The target, an HMA domain-containing protein: MTLALMALKLKVPNIACEDCAAKISNSIHVMEPDAKVDVDVSDKTVTVESAASEESIKQIIVAAGYQIEGY

The starting binder, a 126-residue nanobody: QVQLVESGGGSVQAGGSLRLSCAASGNTDIIKAMGWFRQAPGKEREGVAALNVGSGTTYYADSVKGRFTVSLDNAKNTVYLQMNSLKPEDTALYYCAAATIRLSSGRFSTELFLYWGQGTQVTVSA

Here is the predicted structure of the unmutated complex.
């Protein structure tokens, strides 16, 4: 059985700058050191590949002070 | 986890050159930018030079532009800082740093970088 990484793509409309991107990415990596995180400031999207559940990732982003569209 | 280890610091006369190295180990796949900061006694840590992994785009503080060159050896996960035409005001503790986001401008602050080395001292005498 091959363990597949789930690619979670989230719209985070209050991303404004590199400082926002760093806070989101750093917060995820503190909790999930092996996560692959891409934050697109222009598109206001966060893409995460992690073994952690989607709910856990979403809660980390919200706790860092960011809103997820449709959450 | 990412670990950063600097080397290459030392003492040199003004006009001289030094080359700093920073070897990254651990989960280096998450690193999207690497760079160098410095802190002189009584001053805040300031950005010196940085680059984006992948694209290779480089950024420099105005005070070092033309004198310092940042480069990356992807095969060794090692970033370098070649420092030429050194001045006494370059004296500082130099830190290697790594970020998990891409840099988009020549302005880079300490808050962008998650991982830090222990620092290596550079002393430039008149």
């Amino acid at each position: 059985m091959t363990l597949a990484l789930m690619a979670l793509k989230l719209k985070v409309p209050n991303i404004a700058c590199e400082d926002c991107a760093a806070k989101i990415s750093n917060s995820i990596h503190v909790m999930e050191p092996d996560a692959k995180v891409d934050v697109d400031v222009s598109d206001k999207t966060v893409t995460v590949e992690s073994a952690a559940s989607e709910e856990s990732i979403k809660q980390i982003i919200v706790a860092a002070g960011y809103q997820i569209e449709g959450y | 986890q990412v670990q950063l280890v600097e080397s290459g610091g030392g003492s040199v006369q003004a006009g001289g050159s030094l080359r700093l190295s920073c070897a990254a180990s651990g989960n280096t796949d998450i690193i999207k930018a690497m760079g160098w900061f410095r802190q002189a006694p009584g001053k805040e840590r300031e950005g010196v030079a940085a680059l984006n992994v992948g694209s290779g785009t480089t950024y420099y503080a105005d005070s070092v532009k033309g004198r310092f060159t940042v480069s990356l050896d992807n095969a060794k996960n090692t970033v370098y800082l070649q420092m030429n035409s050194l001045k006494p005001e370059d004296t500082a503790l130099y830190y290697c740093a790594a970020a998990t986001i891409r840099l988009s401008s020549g302005r880079f602050s300490t808050e962008l970088f998650l991982y830090w080395g222990q620092g290596t001292q550079v002393t430039v005498s008149a």

The site combined a helical face of the target (E18, D19, A21, A22, S25, N26, H29) with a strand running from K36 to D40 and the loop residues at either end. The nanobody began with CDR3 against the helix, while CDR1 reached target H29, D34, V37 and D38. Numbering is sequential along each chain, not an antibody scheme. All structures and binding changes here were predicted by computation, not observed in experiments.

When I30F/T100Y went into the binder, predicted affinity fell sharply. Both original residues had rested against target H29, and T100 had also hydrogen-bonded to target S25 and N26. The mutant could not be placed reliably, perhaps because two aromatic rings crowded the same patch. The starting design remained the parent, the best so far on which each mutant was built.

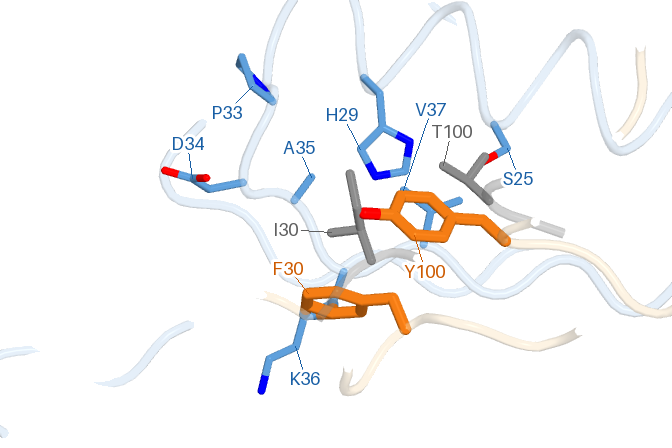
T100Y and I30F, with old side chains in gray, new ones in orange, and target residues including S25, H29 and D34 in blue. In every panel, a dashed line is a polar contact in that particular model; the description keeps to bonds found in a majority of the models.

I101N/S104Q/L114I/Y115R improved modelled binding and became the parent. Binder I101 had leaned on target A21 and A22, whereas N101 sat against S25 and V39 and hydrogen-bonded to the V39 backbone. Q104 kept a backbone bond to target E18 and added bonds to the backbone of V39 and V41. I114 touched target N26 as leucine had, and R115 made no lasting contact.

Elsewhere, binder R102 gained a salt bridge to target D40 and S105 bonded to E18, while binder K32 lost its links to V37 and D38. Amide side chains pair well with exposed backbone, a plausible source of the gain, though no substitution was tested alone.

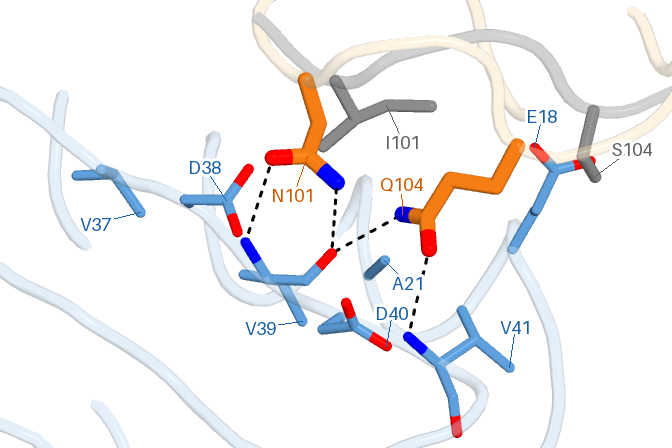
I101N and S104Q beside target E18, A21 and V37 through V41.

According to the prediction, T100S/N101P/L103F/E111Q bound worse than the parent. No dependable pose emerged, but proline could not have supplied the amide that linked binder N101 to target V39, and it may have bent the loop. Changes to the binder's contacts with target H29 and D19, at positions 100 and 111, could also have contributed.

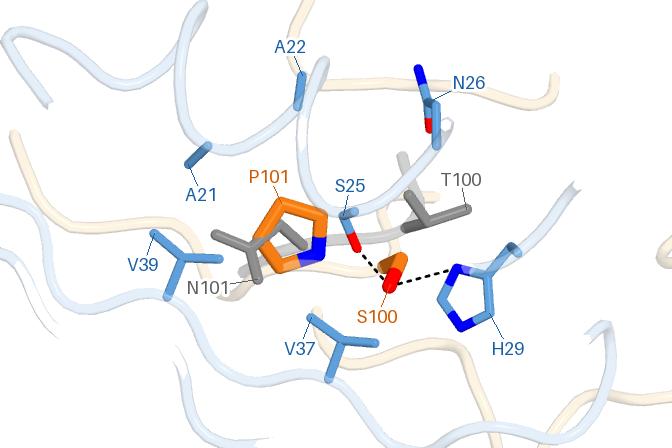
N101P and T100S with target S25, H29 and V39.

Following R102F, the complex showed greatly impaired binding in the model. The arginine had formed salt bridges with target D38 and D40. Phenylalanine offers bulk without charge, so it probably left that acidic pair without a partner.

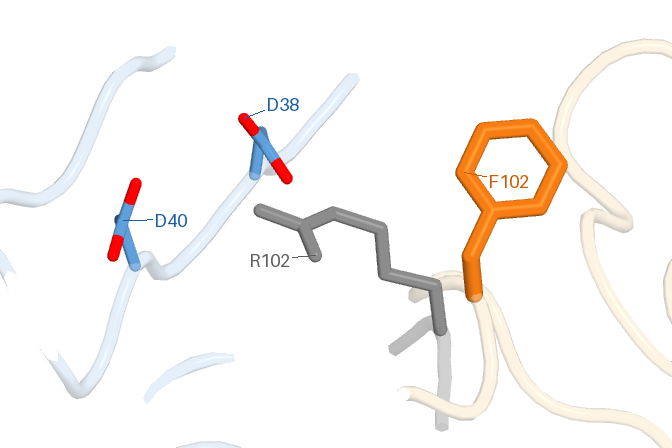
R102F next to target D38 and D40.

With I30N/N101V/Q104S/L112V in the binder, computed affinity dropped steeply. The mutant removed both amides that gripped the backbone at target V39 and V41, and altered the residues lying against H29 and E18. Its placement was too uncertain to show which loss mattered most.

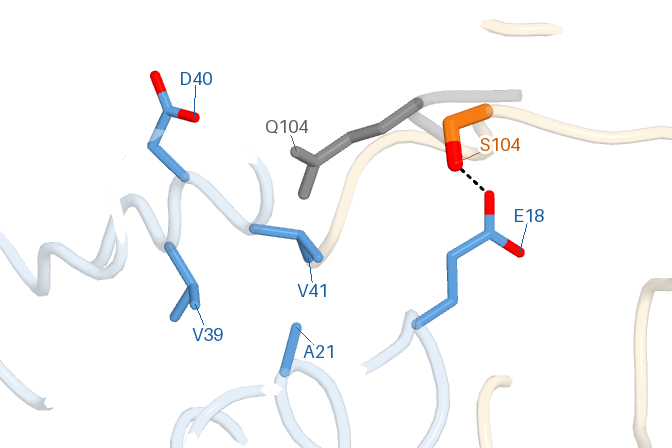
Q104S near target E18, V39 and V41.

T100S/R102S weakened predicted binding a great deal. Serine preserved the hydroxyl of binder T100, which had bonded to target S25, but offered less surface to H29. At position 102 it removed the charge facing target D38 and D40, which seemed the likelier cause given the R102F result.

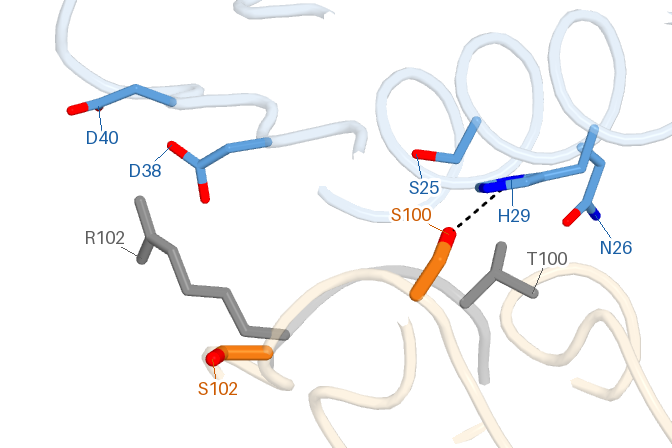
T100S and R102S with target S25, H29, D38 and D40.

The model had I30V/S105L binding far worse than the parent, with no trustworthy pose. Valine trimmed the side chain that touched target H29. Leucine replaced a serine hydrogen-bonded to target E18, and a greasy group would be expected to suit that acidic neighbour poorly, although this pair could not separate the two effects.

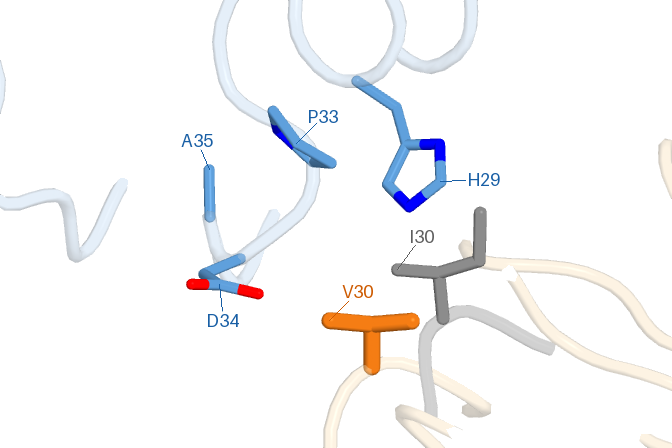
I30V beside target H29, P33, D34 and A35.

After N101V/Q104S, the complex showed much weaker computed binding. These substitutions had appeared in a larger set, and here they were damaging by themselves. Valine has no side-chain hydrogen bond to offer target V39, and serine was probably too short to reach the backbone of V39 and V41.

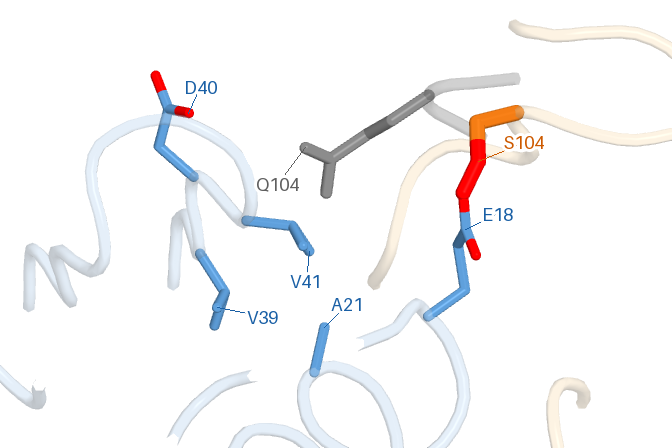
Q104S among target E18, A21, V39, D40 and V41.

Putting L112N into the binder lowered predicted affinity. The leucine had lain against target E18, whose side chain has a nonpolar stem beneath its charge. The smaller, polar asparagine may have covered it less well, though the new contacts could not be resolved.

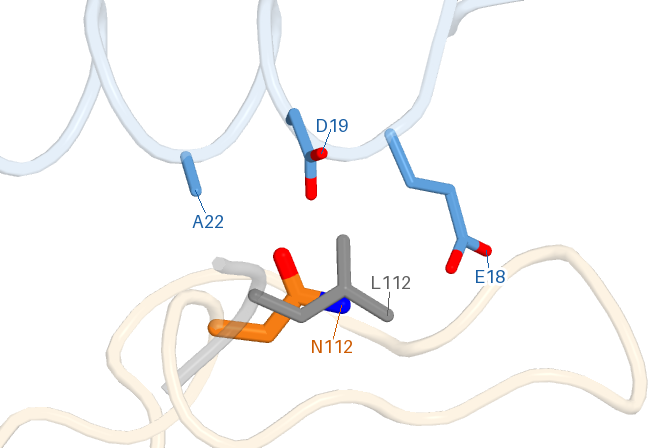
L112N with target E18, D19 and A22.

I30V/E111N strengthened modelled binding, and both substitutions were carried forward. Binder V30 still touched target H29 and now met D34 too. Binder E111 had pressed against target D19, acid against acid, while N111 only grazed D19, A22 and N26. Relief of charge repulsion was a reasonable explanation, but either substitution could have helped. The presence of I30V here also cast suspicion on S105L in the earlier pair.

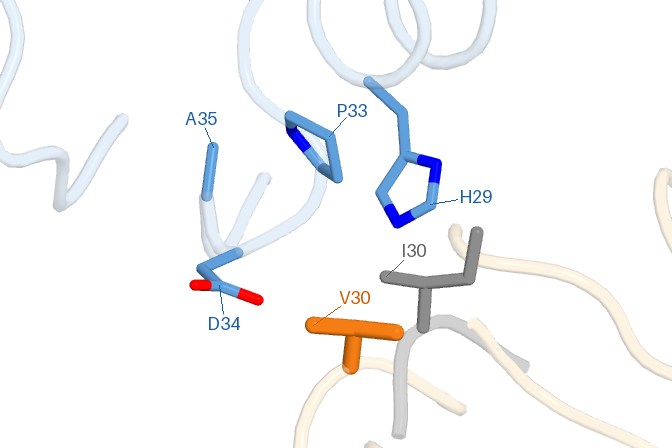
I30V alongside target H29 and P33 through A35.

By the prediction, V30I/Q104S/R107P/L112T bound much more weakly than the new parent. Once again the glutamine that reached target V39 and V41 was gone, as was the leucine against E18. Binder R107 had only brushed E18, but proline might have reshaped CDR3. With position 30 also reverted and no reliable structure, the blame could not be divided.

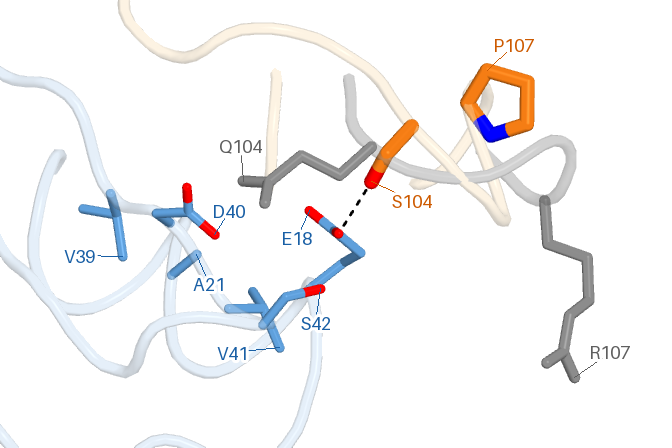
Q104S and R107P near target E18, V39, V41 and S42.

Following L112P, predicted binding was impaired. The binder's contact at this position shifted from target E18 to A22. Together with L112N, this suggested that the position needed a nonpolar side chain long enough to cover E18.

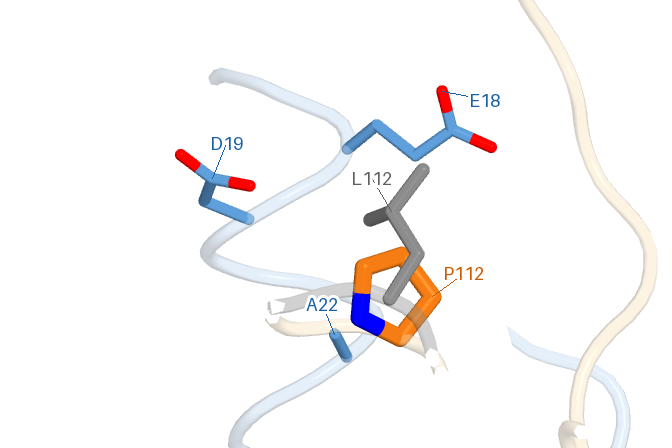
L112P beside target E18, D19 and A22.

When N27R/N101G/L103I/I114F was introduced, expected affinity fell a long way. In the parent, binder N27 had hydrogen-bonded to target D34 and N101 to the V39 backbone, while I114 rested on N26 and L103 scarcely met E18. The mutant had no clear pose. Glycine's missing amide and added flexibility were one possible cause among several.

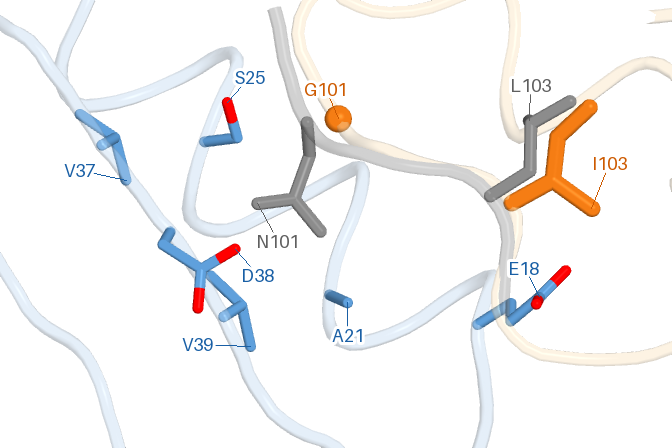
N101G and L103I with target E18, S25 and V39.

T100V improved predicted binding by a wide margin and became the parent. Threonine had hydrogen-bonded to target S25 and touched H29, and valine, nearly the same shape with a methyl in place of the hydroxyl, nestled against both. Binder N111 gained a backbone hydrogen bond to target N26, and target H29 picked up packing from I114 and a hydrogen bond from R115.

The hydroxyl was evidently dispensable, and a compact nonpolar group may have seated the loop better on the helix. That reading also fitted the setbacks with bulky tyrosine and small, polar serine, although those came with other substitutions.

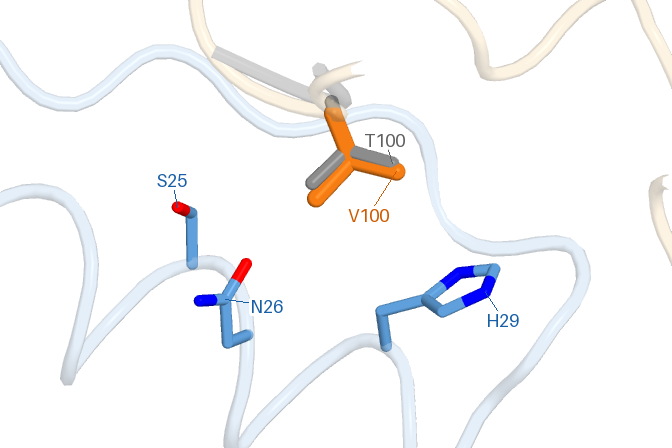
T100V with target S25, N26 and H29.

According to the model, N101V bound far worse than this parent. This isolated a substitution previously seen only in company. The asparagine had touched target S25 and V39 and bonded to the V39 backbone, a bond valine's side chain cannot make. The residue that suited position 100 thus appeared to be a poor match just one place along.

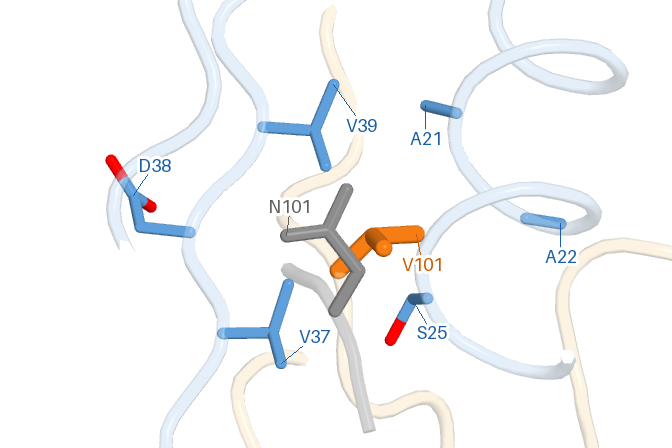
N101V among target S25, V37, D38 and V39.

After D29F/R102K/S105N/S109K, computed binding was greatly reduced and the pose was uncertain. Binder D29 had only skimmed target K36, but S105 and S109 had hydrogen-bonded to target E18 and D19. Lysine kept the charge at 102, yet may have spanned target D38 and D40 less well than arginine's forked tip. None of these effects was isolated.

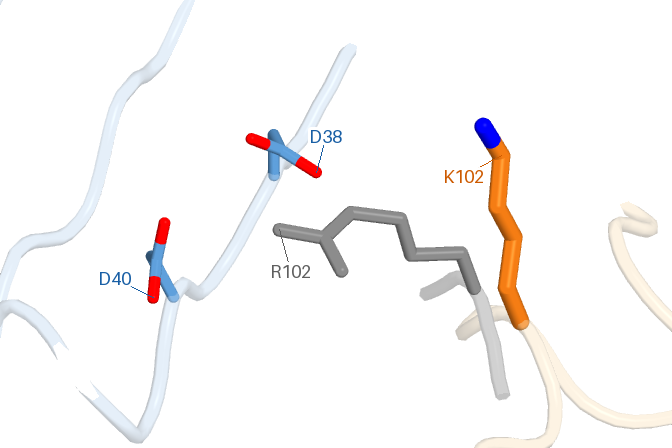
R102K beside target D38 and D40.

The best design carried I30V/T100V/I101N/S104Q/E111N/L114I/Y115R. It had a confidently modelled interface and was predicted to bind far better than the start.

Its sequence: QVQLVESGGGSVQAGGSLRLSCAASGNTDVIKAMGWFRQAPGKEREGVAALNVGSGTTYYADSVKGRFTVSLDNAKNTVYLQMNSLKPEDTALYYCAAAVNRLQSGRFSTNLFIRWGQGTQVTVSA

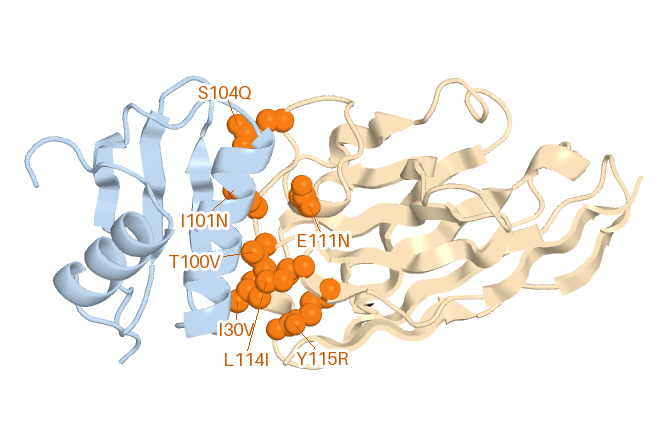
The final complex, with the target in pale blue, the binder in pale orange, and side chains that differ from the start as orange spheres.

For this target, the predictions favored a CDR3 that met the strand with polar groups and the helix with fitted nonpolar ones. Single substitutions gave the clearest evidence: valine at binder position 100 against target S25 and H29, asparagine at 101 for the V39 backbone, arginine at 102 for D38 and D40, and leucine at 112 over E18.

Combined substitutions supported, less directly, glutamine at binder position 104 for the backbone of target V39 and V41, serines at 105 and 109 for E18 and D19, and a neutral residue at 111. Binder N27 and V30 at target D34, binder K32 at the V37 backbone, and binder I114 and R115 around H29 completed the interface. The predictions argued against losing the amide at 101 or the charge at 102, shortening 112, and placing aromatic rings at 30 and 100 together.